The target is a bacteriocin immunity protein from Aeromonas, possibly a single domain of it.

Target sequence: MDKNKLRGDAKRLIENHLLGIDPDAESFIDILSDDQRSIPIRAIFKHIDTFSKKPFSSDERALVDELMYLYG

Starting nanobody, numbered sequentially along the chain: QVQLQESGGGLVQAGGSLRLSCAASGNTSSIGDMGWYRQAPGKEREFVASIISRYYTDYADSVKGRFTISRDNAKNTVYLQMNSLKPEDTAVYYCAVRLRRYSRSEPIREYWGQGTQVTVSS

Predicted structure:
């Protein structure tokens, strides 16, 4: 199902931008692993804006646009 | 160690409103996410709403637009405002927290309240 792929995509964004920097990074990963929960994409992107020190790559930009369209 | 105290349940007519409260005590600085689940007789427990990282909200589709979760930071208390209640909202409502983990090798730690009954009559 595309939902499982999108959860994996969101986890990769957290791993690339927030692990080791944002104290809430693991909580987002735990939420994304719970299939009863929605994908909290606005919260994740706010934390990336707050904590990440690097821009999105071109591959990540396409993913960000898709996640924001579907869940933003 | 986090203790949760729910209040605010009761009996209400369809179309009515209730406000649930959940006060957290103990080691509240480690809470990663706090919210509400519900369980009707003979059904599985289901997610209702949560506050993620103290200020982002998440809702089950069945309650969007009718329920609002909010937090009083000074009291470590989370509220669930339930409007336009329907008989299908009848359930025991549980407050739950998950603590932050800083490593995936740590177990997930959850704490649950005792539950509060909400009954919506037609």

All structures and changes in binding described here come from prediction, not measurement.

Round 1 makes the binder replacements S53Y and Y56P in CDR2 and R100Y and Y102N in CDR3. The starting design, which serves as the first reference, has no reliable placement on the target, so the old residues have no assignable contacts. The set is computed to be unfavorable and is dropped. The variant cannot be placed reliably either, which leaves the result unexplained.

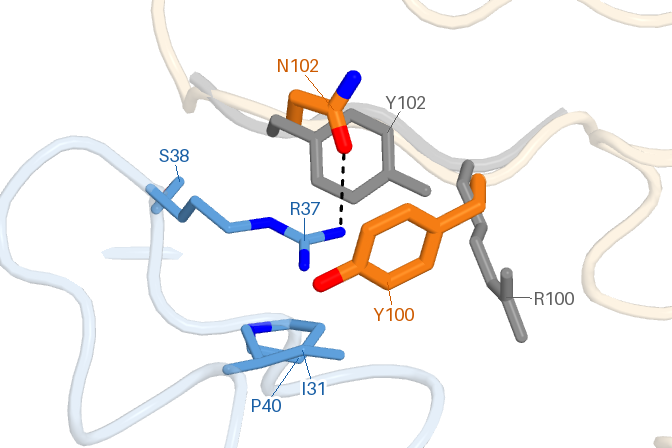
Binder R100Y and Y102N (old side chains gray, new orange) with target I31, R37, S38 and P40 (blue), the old binder overlaid on the new pose. The close-ups each come from a single predicted structure, whose polar contacts are dashed; some don't hold up in repeat predictions, and the text doesn't count them.

Round 2 replaces two CDR2 tyrosines, also without defined contacts, through Y55D and Y56D. The pair is computed to be favorable and gives the new reference. A defined pose emerges: both aspartates form salt bridges with target K46, and D56 also packs against target A43 and hydrogen-bonds to target H47. Charge pairing probably helps locate the loop.

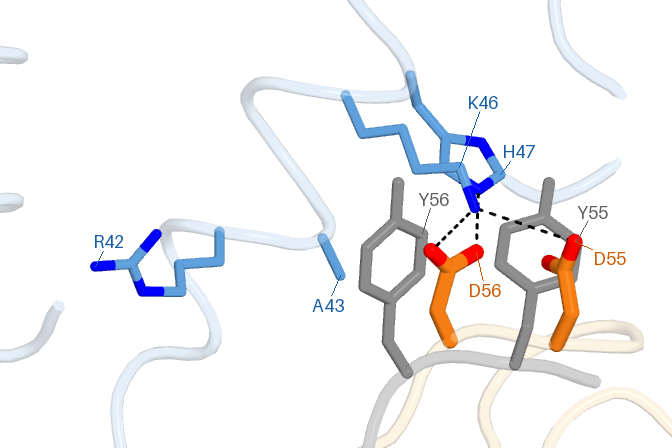
Binder Y55D and Y56D with target R42, A43, K46 and H47.

Round 3 combines D33E, D58L, Y102V and R109Q. Binder D33 and D58 both pair with target R37 and rest on target I31 and P40, respectively. Y102 grazes target P23 and E26, and R109 has no stable partner. Computed to be favorable, the combination becomes the reference. E33 retains both contacts and L58 keeps only P40, while V102 and Q109 remain peripheral. Among other shifts, binder R104 gains packing on target I29. Leucine may suit the nonpolar proline ring better than aspartate, but its effect is not isolated.

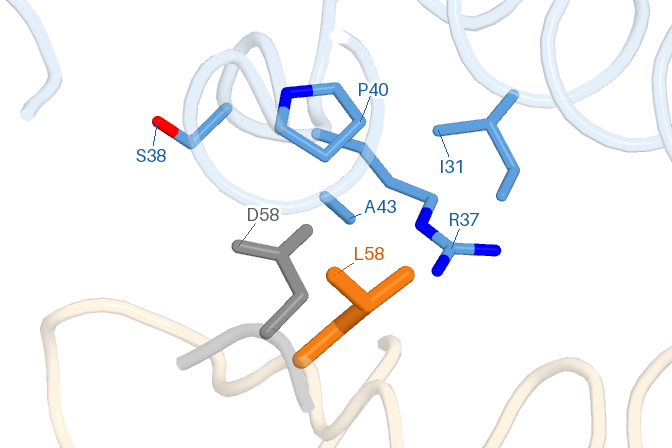
Binder D58L with target R37, S38 and P40.

Round 4 makes I108L at a CDR3 residue that lies against target D30. The replacement is computed to be favorable and is carried forward. L108 only brushes D30 in this model, while binder I52 gains packing on target S27. A small adjustment of the pose may be responsible, as the local contact does not explain the gain.

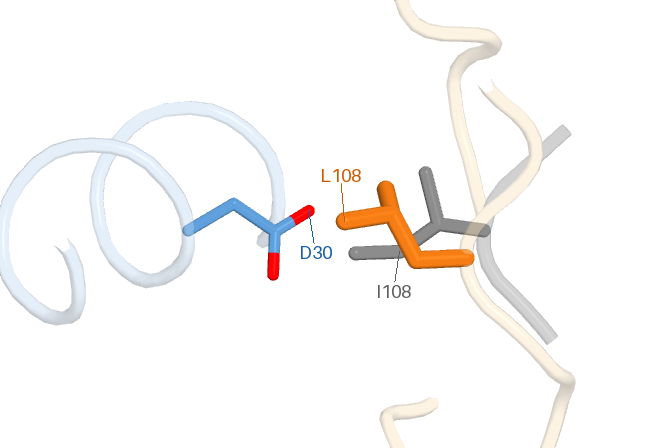
Binder I108L beside target D30.

Round 5 introduces R101K and R104K. Binder R101 forms a salt bridge with target D30, while R104 bridges target E15 and E26 and packs against target I29. The pair is computed to be strongly unfavorable, and the reference stands. K101 still pairs with D30. K104 keeps E15 and meets target L19, but gives up E26 and I29. Since charge is conserved, the loss may reflect the ability of arginine's broad guanidinium group to engage neighboring carboxylates together.

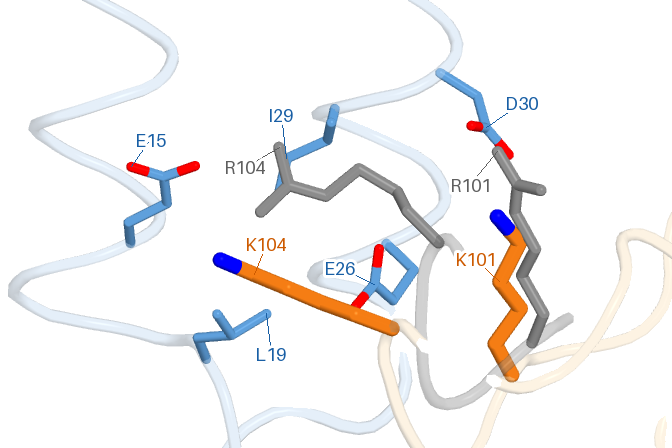
Binder R101K and R104K with target E15, L19, E26, I29 and D30.

Round 6 applies I52L, D55L and D56T. Binder I52 sits on target S27 and F28, both aspartates pair with target K46, and D56 also contacts target A43 and H47. The set is computed to be favorable and becomes the reference. L52 packs against target D24 and F28, T56 hydrogen-bonds to and rests on H47, and L55 has no lasting contact. Binder S53 and R54 gain backbone hydrogen bonds to D24. The K46 salt bridges are thus dispensable here, perhaps because CDR2 now fits better around D24.

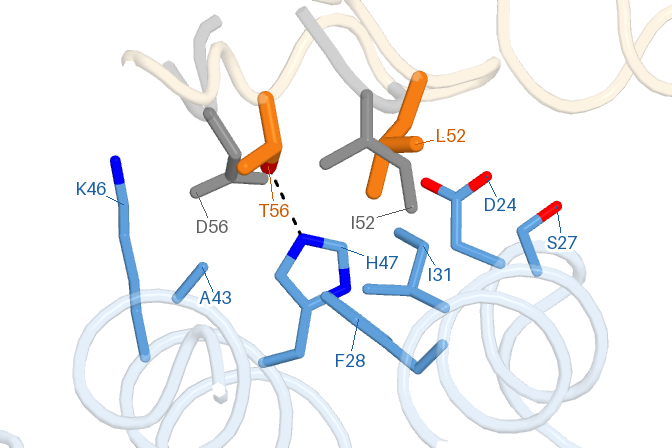
Binder I52L and D56T with target D24, F28, K46 and H47.

Round 7 tests S53H, R98Q and L108H. In the reference, S53 hydrogen-bonds to target D24, R98 pairs with target D34 while lying near the like-charged target R37, and L108 packs against target D30. The variant is computed to be strongly unfavorable and is discarded. Although H108 adds a hydrogen bond to D30, H53 keeps only the backbone bond to D24, Q98 loses D34, and binder R104 loses its bridge to target E26. The missing salt bridges are a plausible cause.

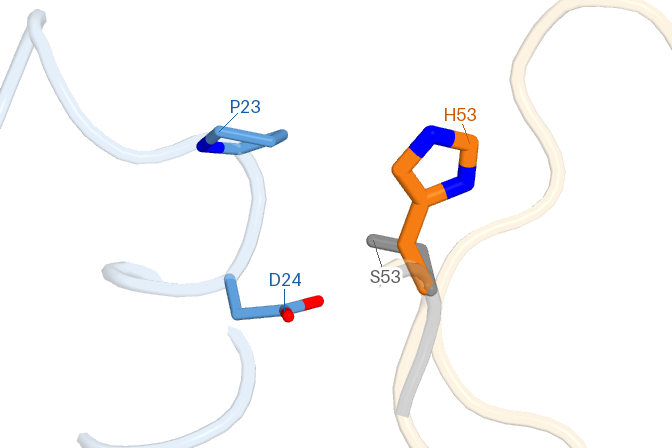
Binder S53H with target P23 and D24.

Round 8 makes S53G alone, removing the hydroxyl that bonds to target D24. The effect is computed to be about neutral, so serine stays. G53 scarcely reaches D24 and binder R54 loses its contacts with target P23 and D24, while L52 gains target S27. The serine's bonds appear either modest in value or offset by the new packing.

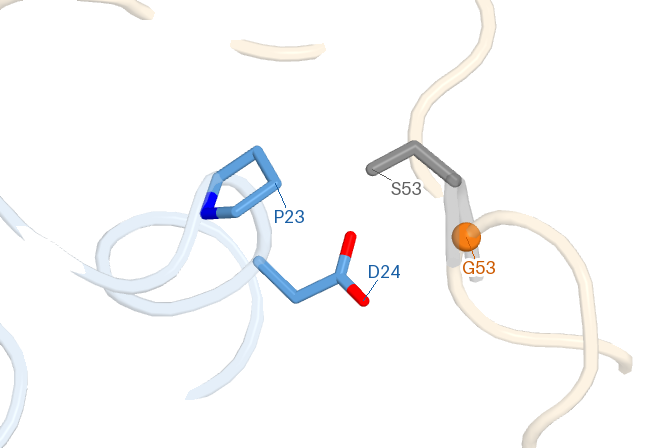
Binder S53G with target P23 and D24.

Round 9 brings together L52E, S53A and R100A. The old residues contact target D24 and F28, target D24, and target P23, respectively. The set is computed to be strongly unfavorable and is not kept. No dependable pose remains. A likely contributor is E52, which would put a negative charge beside an aspartate and an aromatic ring.

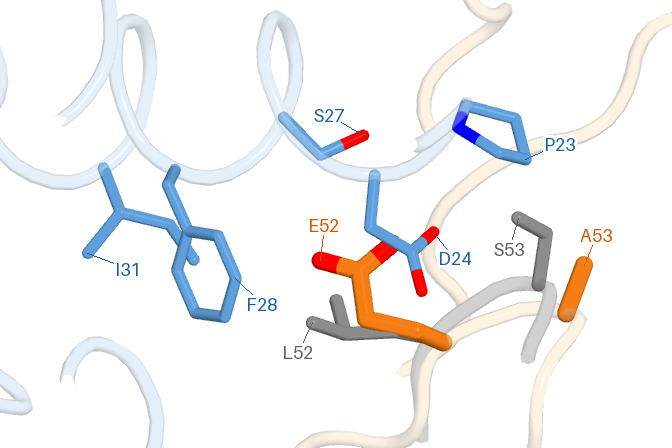
Binder L52E and S53A, overlaid on the earlier pose, with target P23, D24, S27 and F28.

Round 10 makes E33Y in CDR1, where the glutamate lies on target I31 and pairs with target R37. On its own, this replacement is computed to be strongly unfavorable, and E33 is retained. The binder can no longer be placed with confidence. Tyrosine removes the charge and adds bulk, and either could disrupt a site that accommodates aspartate or glutamate.

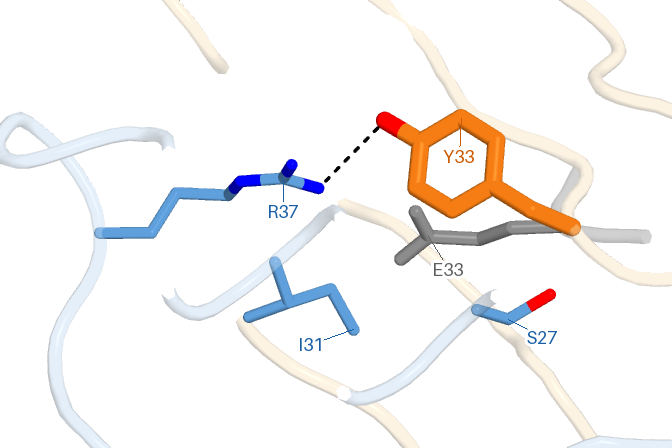
Binder E33Y with target S27, I31 and R37.

Round 11 combines G32T, R98T, R104K and L108H. Binder G32 skims target D24 and S27, R98 pairs with target D34, R104 bridges target E15 and E26, and L108 rests on target D30. Together they are computed to be strongly unfavorable, leaving the reference unchanged. T32 and H108 keep similar contacts, whereas T98 and K104 have no stable partners. This points toward the lost arginine salt bridges, without separating their contributions.

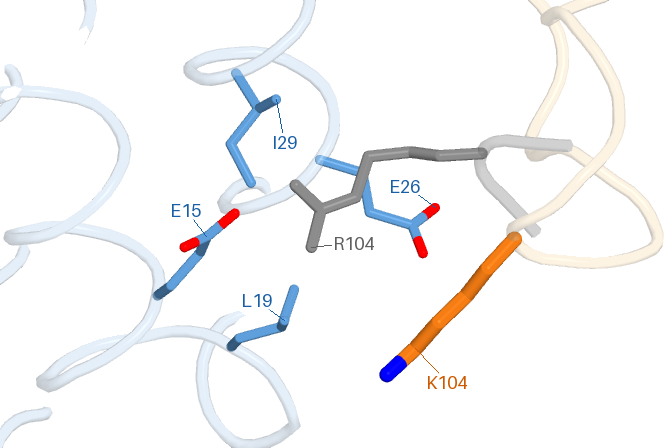
Binder R104K with target E15, L19, E26 and I29.

Round 12 tests R54V. The arginine packs against target P23, D24 and F51 and has a backbone hydrogen bond to D24. Predicted binding is essentially unchanged, and the reference is kept. V54 preserves the P23 packing and the backbone bond, which suggests that neither arginine's charge nor its reach is required here.

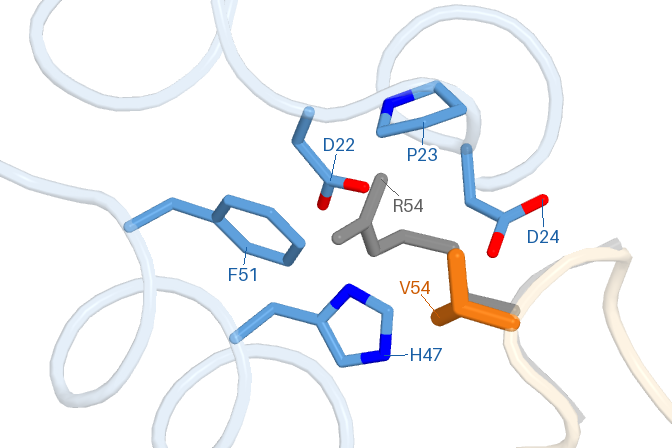
Binder R54V with target P23, D24 and F51.

Round 13 makes L99F, R101K and L108R around target D30, which L99 grazes, R101 pairs with and L108 packs against. The set is computed to be unfavorable and is dropped. F99 remains marginal, K101 keeps its salt bridge, and R108 adds another to D30. These contacts do not account for the decline, and they show that an extra salt bridge need not improve predicted binding.

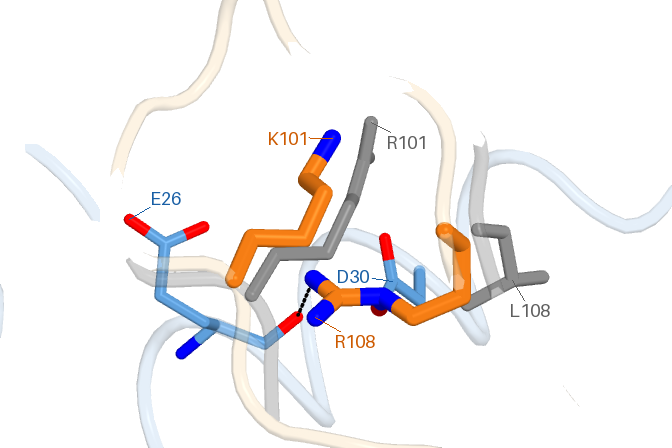
Binder L108R and R101K with target E26 and D30.

Round 14 pairs E33L with R104D. Binder E33 contacts target I31 and R37, and R104 contacts target E15, E26 and I29. Computed to be strongly unfavorable, the variant is set aside. It has no reliable pose. L33 cannot form a salt bridge with R37, and D104 would face acidic side chains, so both replacements may contribute.

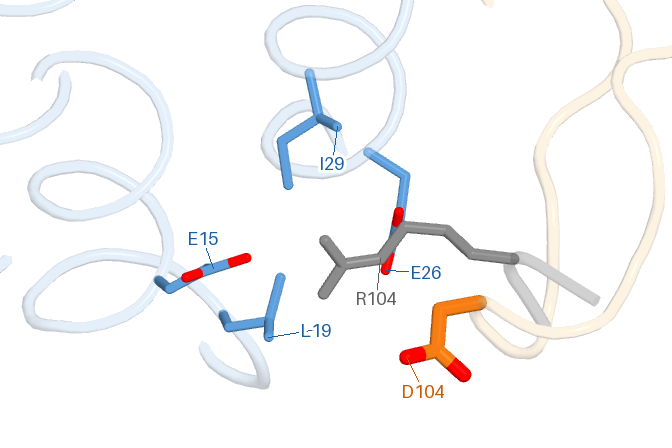
Binder R104D, overlaid on the earlier pose, with target E15, L19, E26 and I29.

Round 15 introduces G32V, T56S and R100Q. Binder G32 lightly touches target D24 and S27, T56 bonds to target H47, and R100 lies against target P23. The combination is computed to be strongly unfavorable and is not adopted. V32 packs against target D24, S27 and F28, and Q100 adds a hydrogen bond to D24. However, S56 trades H47 for target P40, and binder R104 loses its bridge to target E15. Added bulk at position 32 may shift the binder away from those partners.

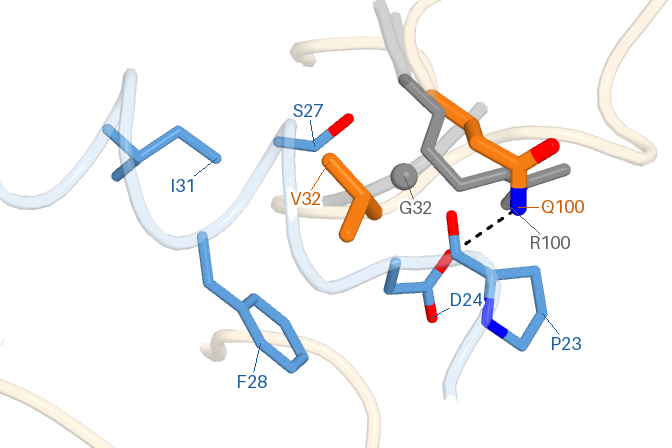
Binder G32V and R100Q with target P23, D24, S27 and F28.

Round 16 applies R54I and T56H, at residues that contact target P23, D24 and F51 and target H47, respectively. The pair is computed to be strongly unfavorable, and the reference holds. H56 keeps H47 and adds target A43, but I54 disengages. Binder S53 loses its backbone bond to D24, and R98 its bridge to target D34. Because valine is tolerated at position 54, the larger H56 may be displacing the binder, although isoleucine cannot be excluded.

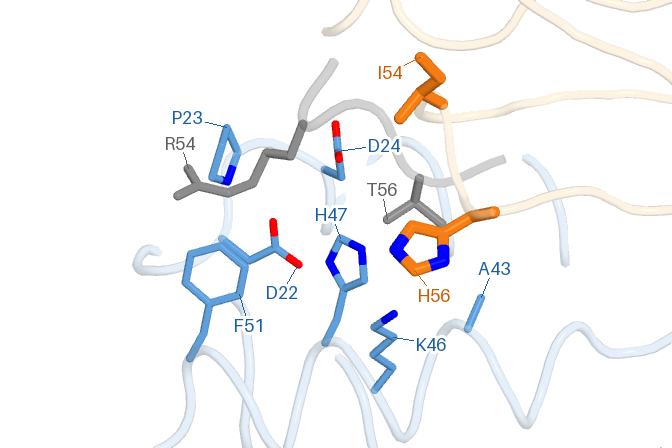
Binder T56H and R54I with target P23, D24, A43, H47 and F51.

Round 17 makes L52Y, R54M, T56R and L108W. The three CDR2 residues cover target P23, D24, F28, H47 and F51, and L108 meets target D30. The set is computed to be strongly unfavorable and is discarded. No trustworthy pose is obtained. The enlarged side chains at 52, 56 and 108 may overcrowd the interface.

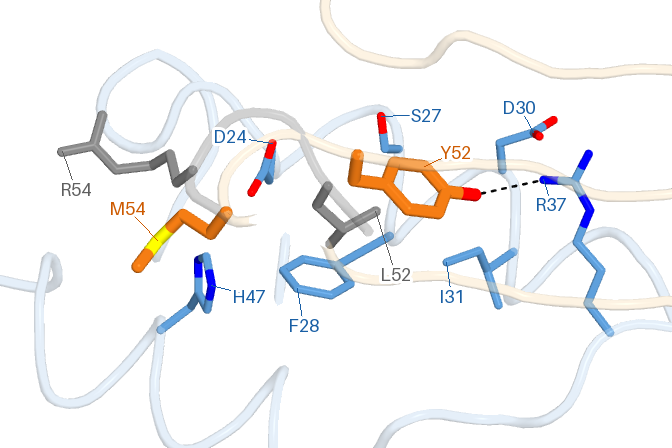
Binder R54M and L52Y with target D24, S27, F28 and H47.

The best design overall is the reference from round 6, which is predicted to bind far better than the start. It carries D33E, I52L, Y55L, Y56T, D58L, Y102V, I108L and R109Q.

Final sequence: QVQLQESGGGLVQAGGSLRLSCAASGNTSSIGEMGWYRQAPGKEREFVASILSRLTTLYADSVKGRFTISRDNAKNTVYLQMNSLKPEDTAVYYCAVRLRRVSRSEPLQEYWGQGTQVTVSS

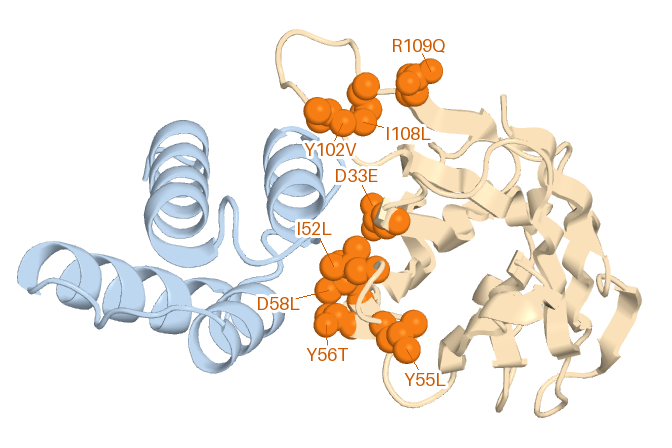
The final complex, with the target pale blue, the binder pale orange and side chains that differ from the start as orange spheres.

The predictions favor a binder that meets this target's acidic surface with CDR3 arginines: R98 at target D34, R101 at target D30, and R104 across target E15 and E26. They also favor an acidic residue at binder position 33 for target R37, which framework residues Y37 and F47 contact as well. Elsewhere, moderately sized side chains fare best: leucines at binder positions 52, 58 and 108 against target F28, P40 and D30, and threonine at 56 against target H47. Binder positions 53 and 54 are more permissive, accepting glycine and valine, respectively.

The predictions disfavor removing the acid at 33, replacing the salt-bridging arginines even with lysine, placing negative charge at 52 or 104, and adding bulk at 32, 52, 56 or 108. Of these, only E33Y is tested alone, so the other cautions are inferences from combined replacements.